Variants of a minibinder against uroporphyrinogen-III synthase

The starting design was a 77-residue, four-helix minibinder that sat with its second helix against the target, uroporphyrinogen-III synthase from Staphylococcaceae. Nothing here was measured; all structures and outcomes were predicted.

Target sequence: MKTNKKLKKVIVTQSHFNHKEADLDILHFPIISFEQLDFDKNKLNRTFDWVVITSKNTVTFFKDYLDQINYKNIASIGKTTTKALVEAGFKVDFEPSTYTQEGFMQEFNVDKDMCILYPASNEKRPLMRNFMVKHDAEVVEIDLYHPIGNKLSLEGIRNNLYEIDAITFSSPSGVHVFMQHFDKQDLEGITVATIGHVTRSALEAYGVLSIMPEQATLNSMIEMLEKELNE

Starting binder sequence: MSEEDKKLAKKILENYPDGDREEREEAVYTLISLAIKDYKEGEITAEELLKEIEKYLNMLDYYDQAREDIIEFLFNQ

A model of the two together, with the target as the first chain:
């Protein structure tokens, strides 16, 4: 009464996993998460002409503050962020046609003496702030959150490393988090895959070799592993 | 092929404006690497290379770690 043999088991560490069915047993452990930072709440004690929101993470961590502060308009970087804002009950007054900071800056009008609230990652680019200040706006910048290792995923990885056939990495940040919690010996006998050249280079700096798909996409990486492991 | 890599990377950047961060980051890194190759082969000038690098780095939302990673990648080949 034996069916086909046990599927090869693969851990996927990419933040979002949406892949067609593969001939693999896939465990999704997104290795990066985000944690709110403490900030000076007195910065919020004023009326803002605009609140500029560039990530759905900002919506997650800032929505309760948005209910409590005085603002006139909300600007969103793009559709994913707009969707998060609308689902949280907020009206979006500006969304650029090109969903990058560069596209935002080409279309978003900044007037002199506007008061703009900019809550974002503490690792945010200075480009957006510099743009708004260059147009003589007063920018109130909040370091709202930062990336961390996903504790539940790290526990899931630890509990499963002894039985997997492969593990994937899709960013240097994911590699660095993994190597902060595990040793390269933990990868012995495990096929290591990386989505692209920069992620592979990050692993090589730790002395870990990996295979890489011809195209830097999750789908191509999974397809490569399916072929490599099922031979 | 490097030309196929370039085409795919540009397609990813058009299709994921604020979506899958990891695929977007690798697409940006691919395009910067190819621009450096073009410069080394005499296909573009140093000024054109600097414009391409700035253009693609400006498409990253998570700047400090991604910038350090690309610098390290570029100098380690």
């Amino acid at each position: 009464m034996k069916t086909n043999k046990k599927l090869k088991k693969v851990i996927v560490t990419q933040s979002h996993f949406n892949h067609k069915e593969a001939d693999l047993d896939i465990l999704h452990f997104p290795i990066i998460s985000f944690e709110q930072l403490d900030f000076d709440k007195n910065k919020l004690n004023r009326t803002f002409d605009w609140v500029v929101i560039t990530s759905k993470n900002t919506v997650t961590f800032f929505k309760d503050y948005l209910d409590q502060i005085n603002y006139k308009n909300i600007a969103s970087i793009g559709k994913t962020t707009t969707k998060a804002l609308v689902e949280a009950g907020f009206k979006v007054d500006f969304e650029p046609s090109t969903y990058t900071q560069e596209g935002f800056m080409q279309e978003f009008n900044v007037d002199k003496d506007m008061c703009i609230l900019y809550p974002a990652s503490n690792e945010k680019r200075p480009l957006m702030r510099n743009f708004m200040v260059k147009h003589d706006a007063e920018v109130v910048e909040i370091d709202l959150y930062h990336p961390i290792g996903n504790k539940l995923s790290l526990e899931g990885i630890r509990n499963n490393l002894y039985e997997i056939d492969a593990i994937t990495f899709s960013s240097p940040s994911g590699v660095h988090v993994f190597m902060q919690h595990f040793d390269k010996q933990d990868l012995e006998g495990i096929t290591v895959a990386t989505i692209g050249h920069v992620t592979r280079s990050a692993l090589e700096a730790y002395g870990v070799l990996s295979i890489m798909p011809e195209q830097a996409t999750l789908n191509s990486m999974i397809e490569m592993l399916e072929k490599e492991l099922n031979e | 092929m490097s030309e196929e890599d370039k085409k795919l990377a540009k397609k990813i950047l058009e299709n994921y404006p604020d979506g899958d961060r990891e695929e977007r980051e690798e697409a940006v890194y691919t395009l910067i690497s190819l621009a450096i190759k073009d410069y080394k082969e005499g296909e573009i000038t140093a000024e054109e290379l600097l414009k391409e690098i700035e253009k693609y780095l400006n498409m990253l939302d998570y700047y400090d770690q991604a910038r350090e990673d690309i610098i390290e990648f570029l100098f380690n080949q």

On helix 2, binder Glu22, Glu23 and Glu26 hydrogen-bonded to the target backbone at Ser15, Leu218 and the His197–Thr199 segment, respectively. The binder's other helices and its loops added contacts around them. Each trial introduced mutations into the best binder so far, called the template.

In trial 1, simulations of the complex had the Glu26Tyr/Met59Lys variant binding less favorably than the template. Binder Glu26 had hydrogen-bonded to target His197 and Thr199, whereas Met59 only grazed target Arg125. The variant could not be placed reliably. Losing a carboxylate suited to backbone amides may explain this, although neither mutation was tested alone.

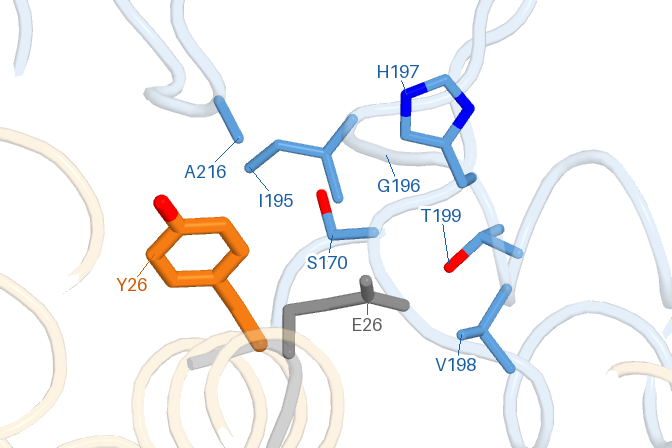
Glu26Tyr beside target His197, Val198 and Thr199, with the old side chain gray, the new one orange and target residues blue. In every panel, a dashed line is a polar contact in that particular model; the discussion ignores those that don't recur across predictions.

In trial 2, our model estimated that Leu8Tyr with Asp61Leu diminished binding. Leu8, on binder helix 1, had rested against target Gln215, while loop residue Asp61 had no lasting contact. No dependable binding geometry emerged, leaving the cause unresolved.

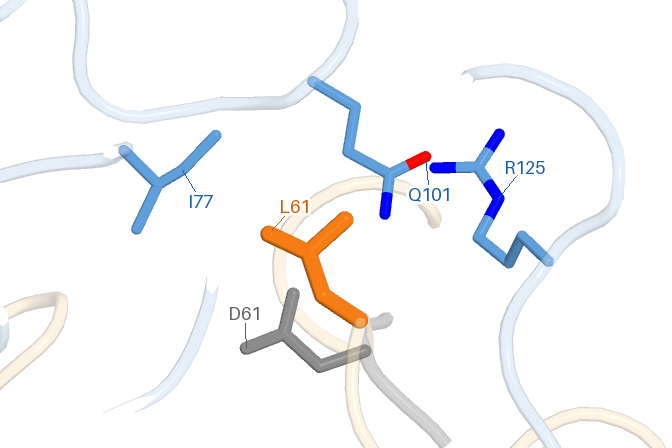
Asp61Leu with target Ile77, Gln101 and Arg125.

In trial 3, the Leu8His/Glu22Ser variant had lower predicted affinity than the template. Its position on the target was uncertain. Binder Glu22 had hydrogen-bonded to target Ser15 and lain against Gln14, Ser170 and Ser171. Short, neutral serine may fill that polar site poorly, though His8 could also have contributed.

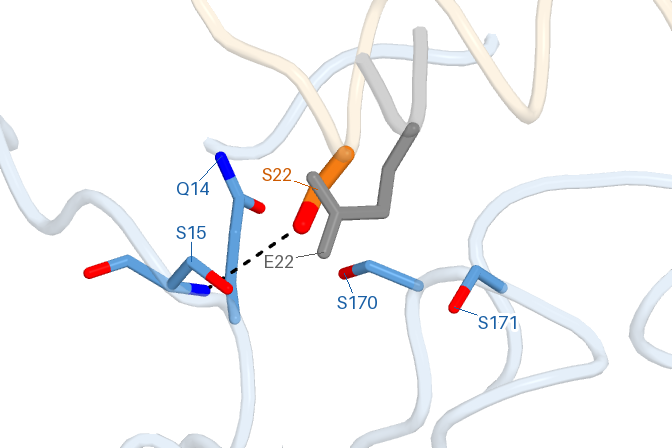
Glu22Ser with target Gln14, Ser15, Ser170 and Ser171.

In trial 4, the computed call for Asp18Val with Phe73Ser was essentially unchanged binding, and the template was kept. In the binder's first loop, valine gave up the aspartate's hydrogen bonds to target Thr80. On helix 4, serine traded packing against target His197 and Ser201 for a hydrogen bond to the His197 backbone and contact with Val198. Gains and losses may have balanced.

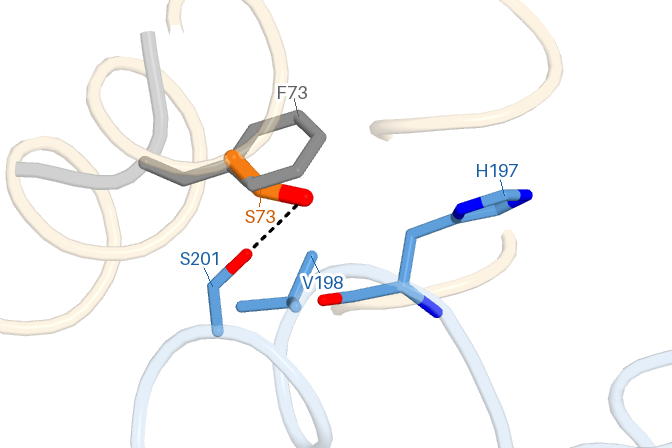
Phe73Ser with target His197, Val198 and Ser201.

In trial 5, the Pro17Ile/Arg24Ser/Glu72Arg variant was predicted to bind less favorably than the template. Of these binder residues, only Pro17 had made steady contact, against target Tyr99. Proline's rigidity may have supported its loop, but the variant gave no trustworthy complex in which to examine this.

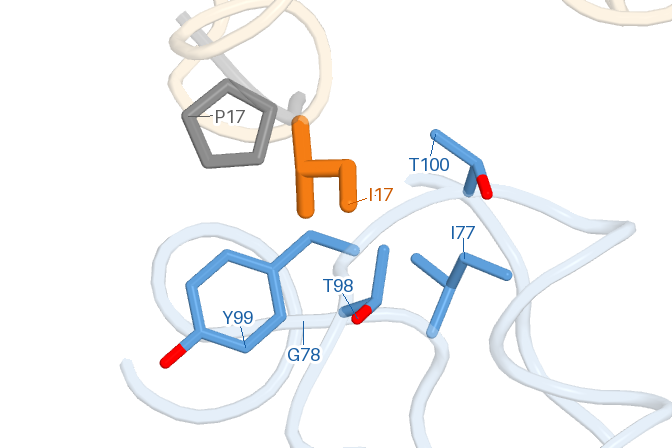
Pro17Ile overlaid on the template's pose, with target Thr98, Tyr99 and Thr100.

In trial 6, our model estimated that Phe73Ile left binding about the same, and it was not adopted. Isoleucine still met target Ser201 but no longer His197, and binder Glu26 lost its bond to the His197 backbone. An aromatic ring therefore seemed dispensable here.

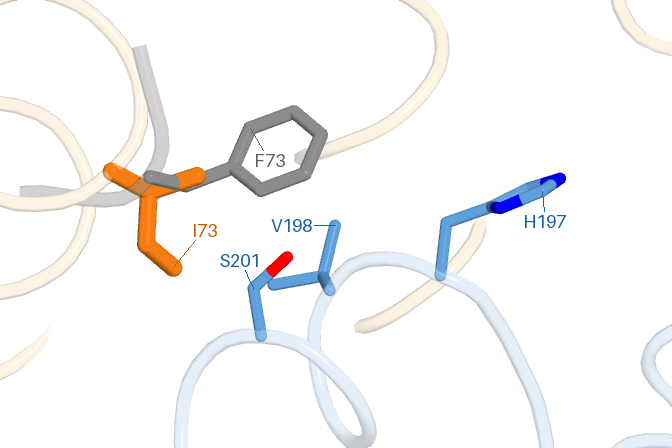
Phe73Ile with target His197, Val198 and Ser201.

In trial 7, predicted affinity was lower for Leu8Ile/Tyr29Ile/Met59Tyr than for the template. Binder Leu8 and Tyr29 had leaned on target Gln215 and Val198, and Met59 had brushed target Arg125. Branched isoleucines may suit these helical positions less well, but without a reliable placement the cause stayed open.

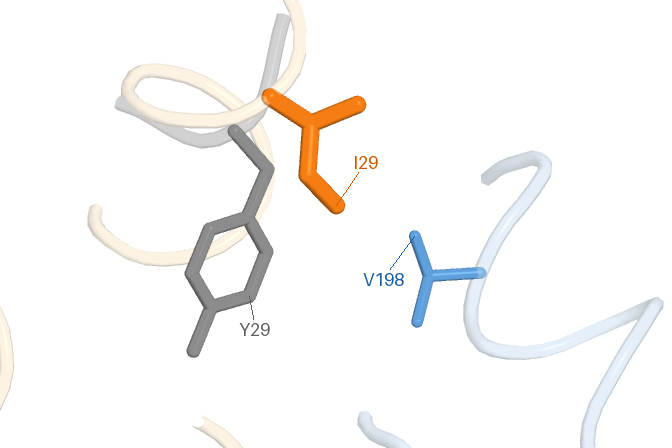
Tyr29Ile with target Val198.

In trial 8, the computed call for Ile12Met/Pro17Tyr/Glu22Leu was weakened binding. Binder Ile12 had scarcely reached target Ala216 and Thr217, and Pro17 had met target Tyr99. The variant's orientation was undetermined. Leucine cannot reproduce Glu22's side-chain hydrogen bonding to target Ser15, one plausible contributor.

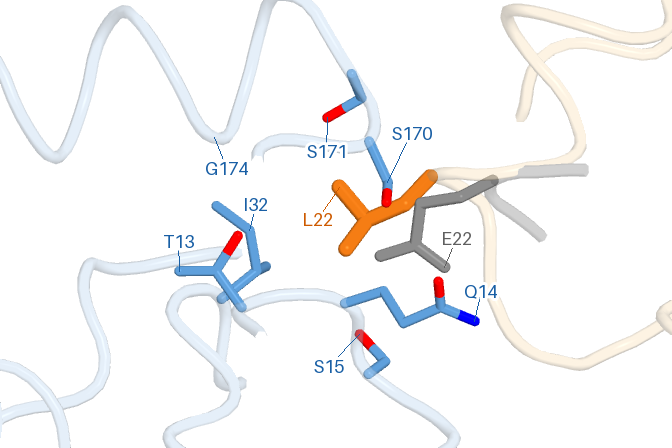
Glu22Leu with target Gln14, Ser15, Ser170 and Ser171.

In trial 9, simulations had the Tyr63Asp/Gln65Ser variant binding more favorably than the template, which it replaced. In the loop before binder helix 4, Tyr63 had lain against target Arg125 and Pro126; Asp63 instead grazed target Phe34, Asn57 and Tyr145. Ser65, like the glutamine, only brushed target Glu123. The binder shifted, its Asp69 gaining a hydrogen bond to target Ser173. However, other bonds were lost and binder Arg67 approached the like-charged target Arg125, so the contacts did not clearly explain the gain.

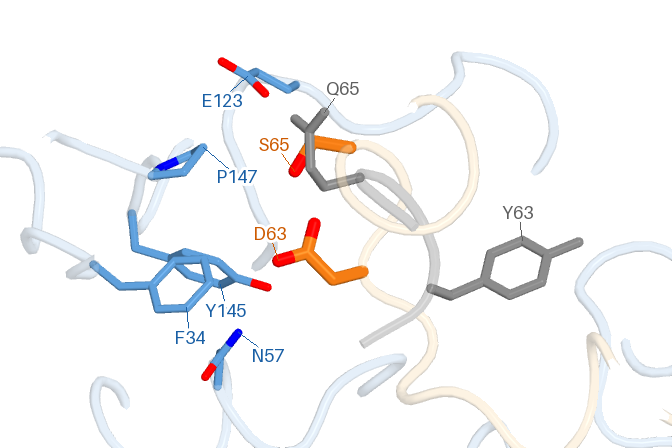
Tyr63Asp and Gln65Ser, with the old binder overlaid on the new pose, near target Phe34, Asn57, Glu123 and Tyr145.

In trial 10, our model estimated that Ala66Tyr boosted binding, and it was carried forward. Alanine at this binder loop position had made no steady contact. Tyrosine reached target His176, Val177 and Gln180, hydrogen-bonding to the last, and binder Glu25 gained a bond to target Ser173 as Asp69 lost one. The ring probably helped by covering helical surface beyond alanine's reach.

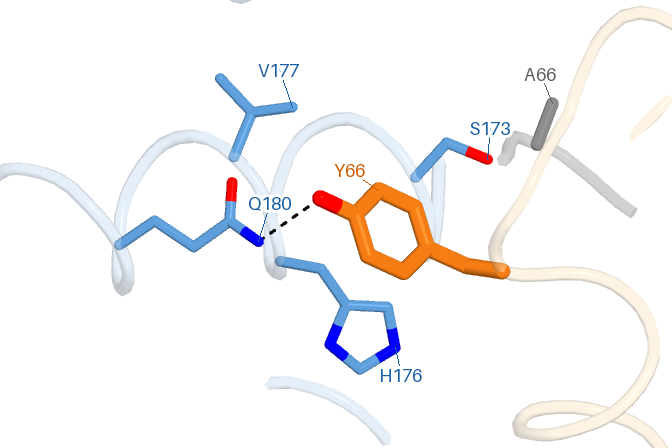
Ala66Tyr, with the old binder overlaid on the new pose, near target His176, Val177 and Gln180.

In trial 11, the Asp20Glu/Glu23Gly variant had far lower predicted affinity than the template. The longer acid at binder loop position 20 lost the hydrogen bond to target Gln14, and Gly23 abandoned target Thr217 and the Leu218 backbone. The binder moved. Either loss could have mattered, and glycine may also have loosened helix 2.

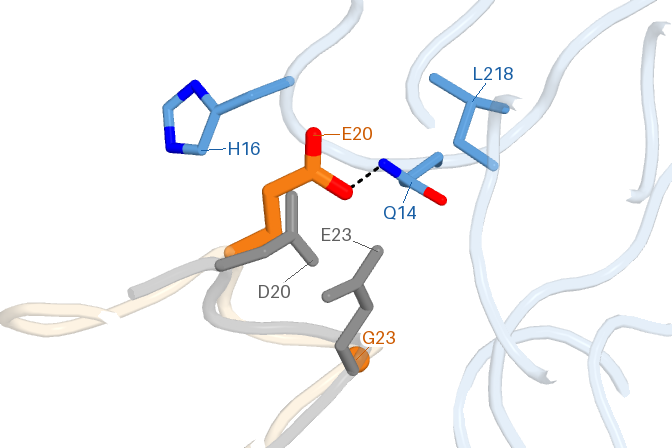
Asp20Glu and Glu23Gly, with the old binder overlaid on the new pose, near target Gln14, His16 and Leu218.

In trial 12, the computed call for Glu22Asp/Asp63Gly/Tyr66Phe was improved binding, and this variant became the template. Binder Asp22 preserved the hydrogen bonds to target Ser15, suggesting that a shorter acid sufficed, while Gly63 remained marginal to the interface. Phe66 lost the bond to target Gln180 but settled against Pro147, Ile148, Ser173 and Val177, its backbone bonding to Ser173. This largely nonpolar patch plausibly suited phenylalanine, although the gain could not be assigned to one mutation.

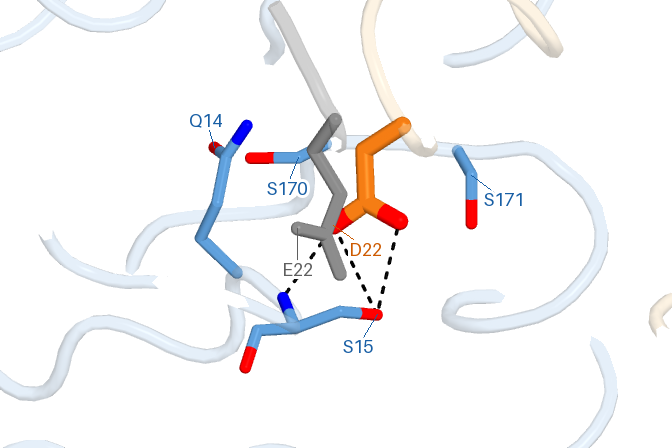
Glu22Asp with target Gln14, Ser15, Ser170 and Ser171.

In trial 13, the Leu8Tyr/Asp20Gln/Gly63Leu variant was predicted to bind far less favorably than the template. Binder Leu8 had contacted target Gln215 and Ala216, Asp20 had bonded to target Gln14, and Gly63 had skimmed the surface around target Phe34. Added bulk or lost charge might be responsible, but the modelled complex was too uncertain to tell.

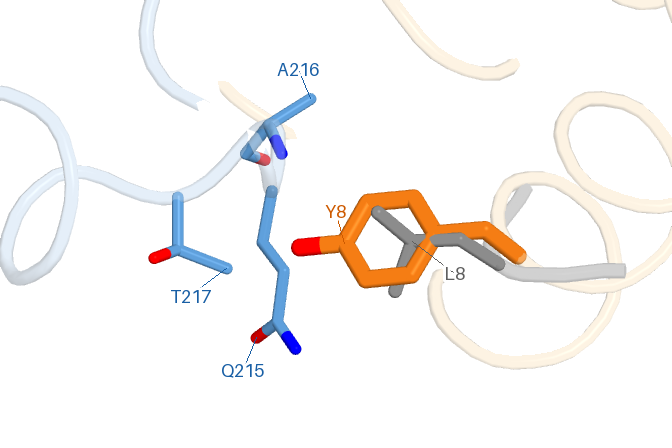
Leu8Tyr overlaid on the template's pose, with target Gln215, Ala216 and Thr217.

In trial 14, our model estimated that Ser65Phe did not appreciably change binding, so serine stayed. Both side chains only grazed target Glu123 and Pro147, and contacts elsewhere were both gained and lost. The ring apparently found little to cover from this loop position.

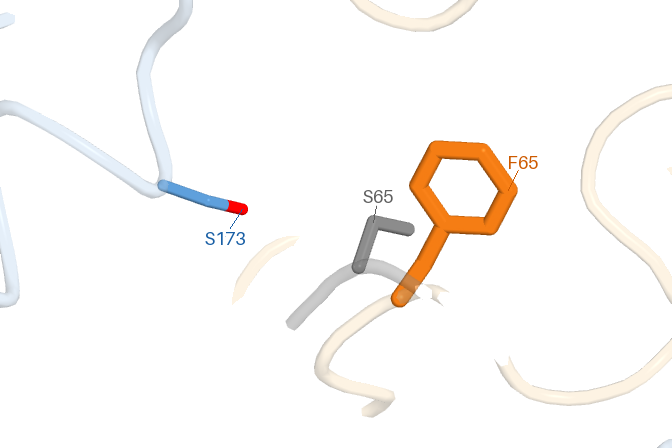
Ser65Phe with target Ser173.

In trial 15, predicted affinity for Asp18Glu/Glu26Arg/Phe73Arg was far below the template's. Binder Glu26 had hydrogen-bonded to the backbone of target His197, Val198 and Thr199, at the start of a helix, where exposed amides generally favor a negative charge. In the repositioned binder, Arg26 bonded to the target Ser170 backbone instead. Glu18 and Arg73 gained bonds to target Thr80 and His176, but Arg73 left the patch at target Ser201, Ala202 and Ala205. Charge reversal at position 26 was a likely, though unisolated, cause.

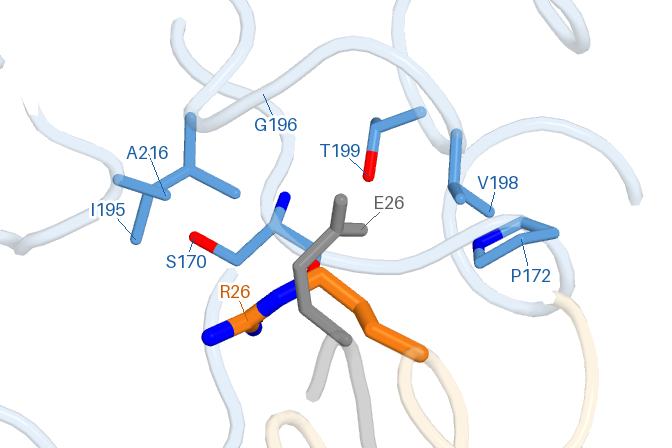
Glu26Arg with target Ser170, Ile195, Val198 and Thr199.

In trial 16, the computed call for Tyr29Ile with Ser33Trp was greatly weakened binding. On binder helix 2, Ile29 kept contact with target Val198 but lost Pro172. Trp33 pressed against target His197, Val198 and Ser201, where serine had made no steady contact. The binder shifted, and its Glu54 lost a salt bridge to target Arg125, suggesting that the new packing displaced a better arrangement.

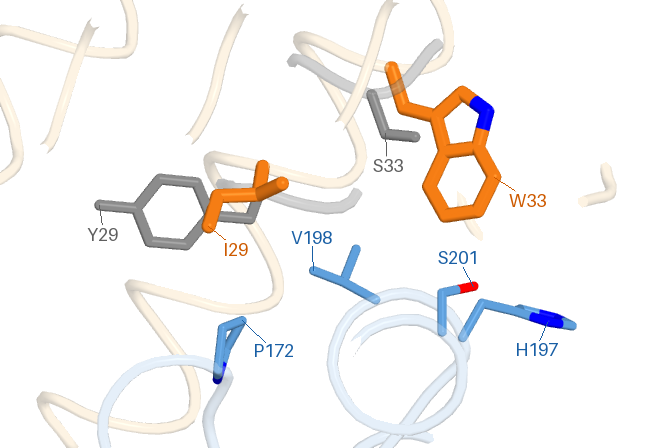
Tyr29Ile and Ser33Trp with target Pro172, His197, Val198 and Ser201.

In trial 17, simulations had the Glu23Leu/Glu25Ser variant binding far less favorably than the template. These helix 2 glutamates had hydrogen-bonded to target Leu218 and Ser173, respectively. Their replacements instead touched target Ile195 and Val198 in an altered orientation, and binder helix 1 lost contacts. Packing apparently could not substitute for the polar anchors.

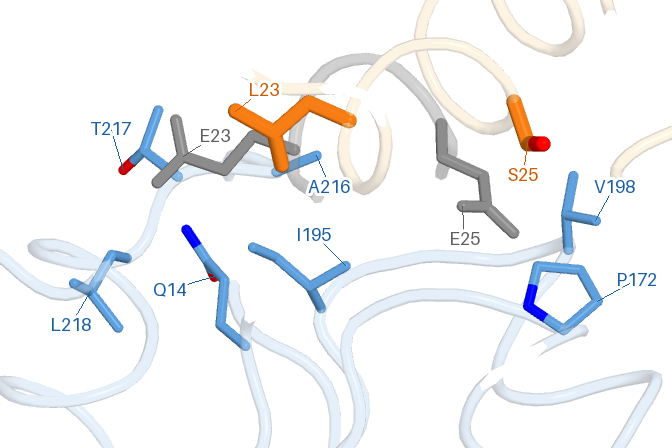
Glu23Leu and Glu25Ser with target Ile195, Val198, Thr217 and Leu218.

The best design overall came from trial 12. It differed from the start by Glu22Asp, Tyr63Gly, Gln65Ser and Ala66Phe, and was predicted to bind far better, with a confidently modelled interface.

Final binder sequence: MSEEDKKLAKKILENYPDGDRDEREEAVYTLISLAIKDYKEGEITAEELLKEIEKYLNMLDYGDSFREDIIEFLFNQ

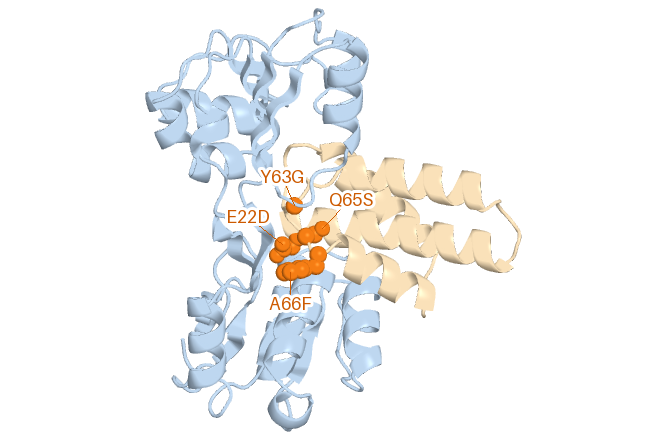
The whole final complex, with the target pale blue, the binder pale orange and side chains that differ from the start as orange spheres.

Overall, the predictions favored an acidic binder helix 2 facing target backbone and hydroxyl groups: Asp or Glu at position 22 for target Ser15, Glu23 for target Leu218, Glu25 for target Ser173, and Glu26 for target His197–Thr199. They also favored an aromatic residue at binder position 66 beside target Val177, the only gain traced to a single mutation. Retaining binder Leu8, Pro17, Asp20 and Tyr29 appeared preferable, although these were changed only in combination. Binder positions 65 and 73 tolerated quite different side chains, and small residues at 63 accompanied gains. The predictions disfavored variants that removed or reversed the helix 2 charges, or that paired a bulky residue at 33 with loss of Tyr29.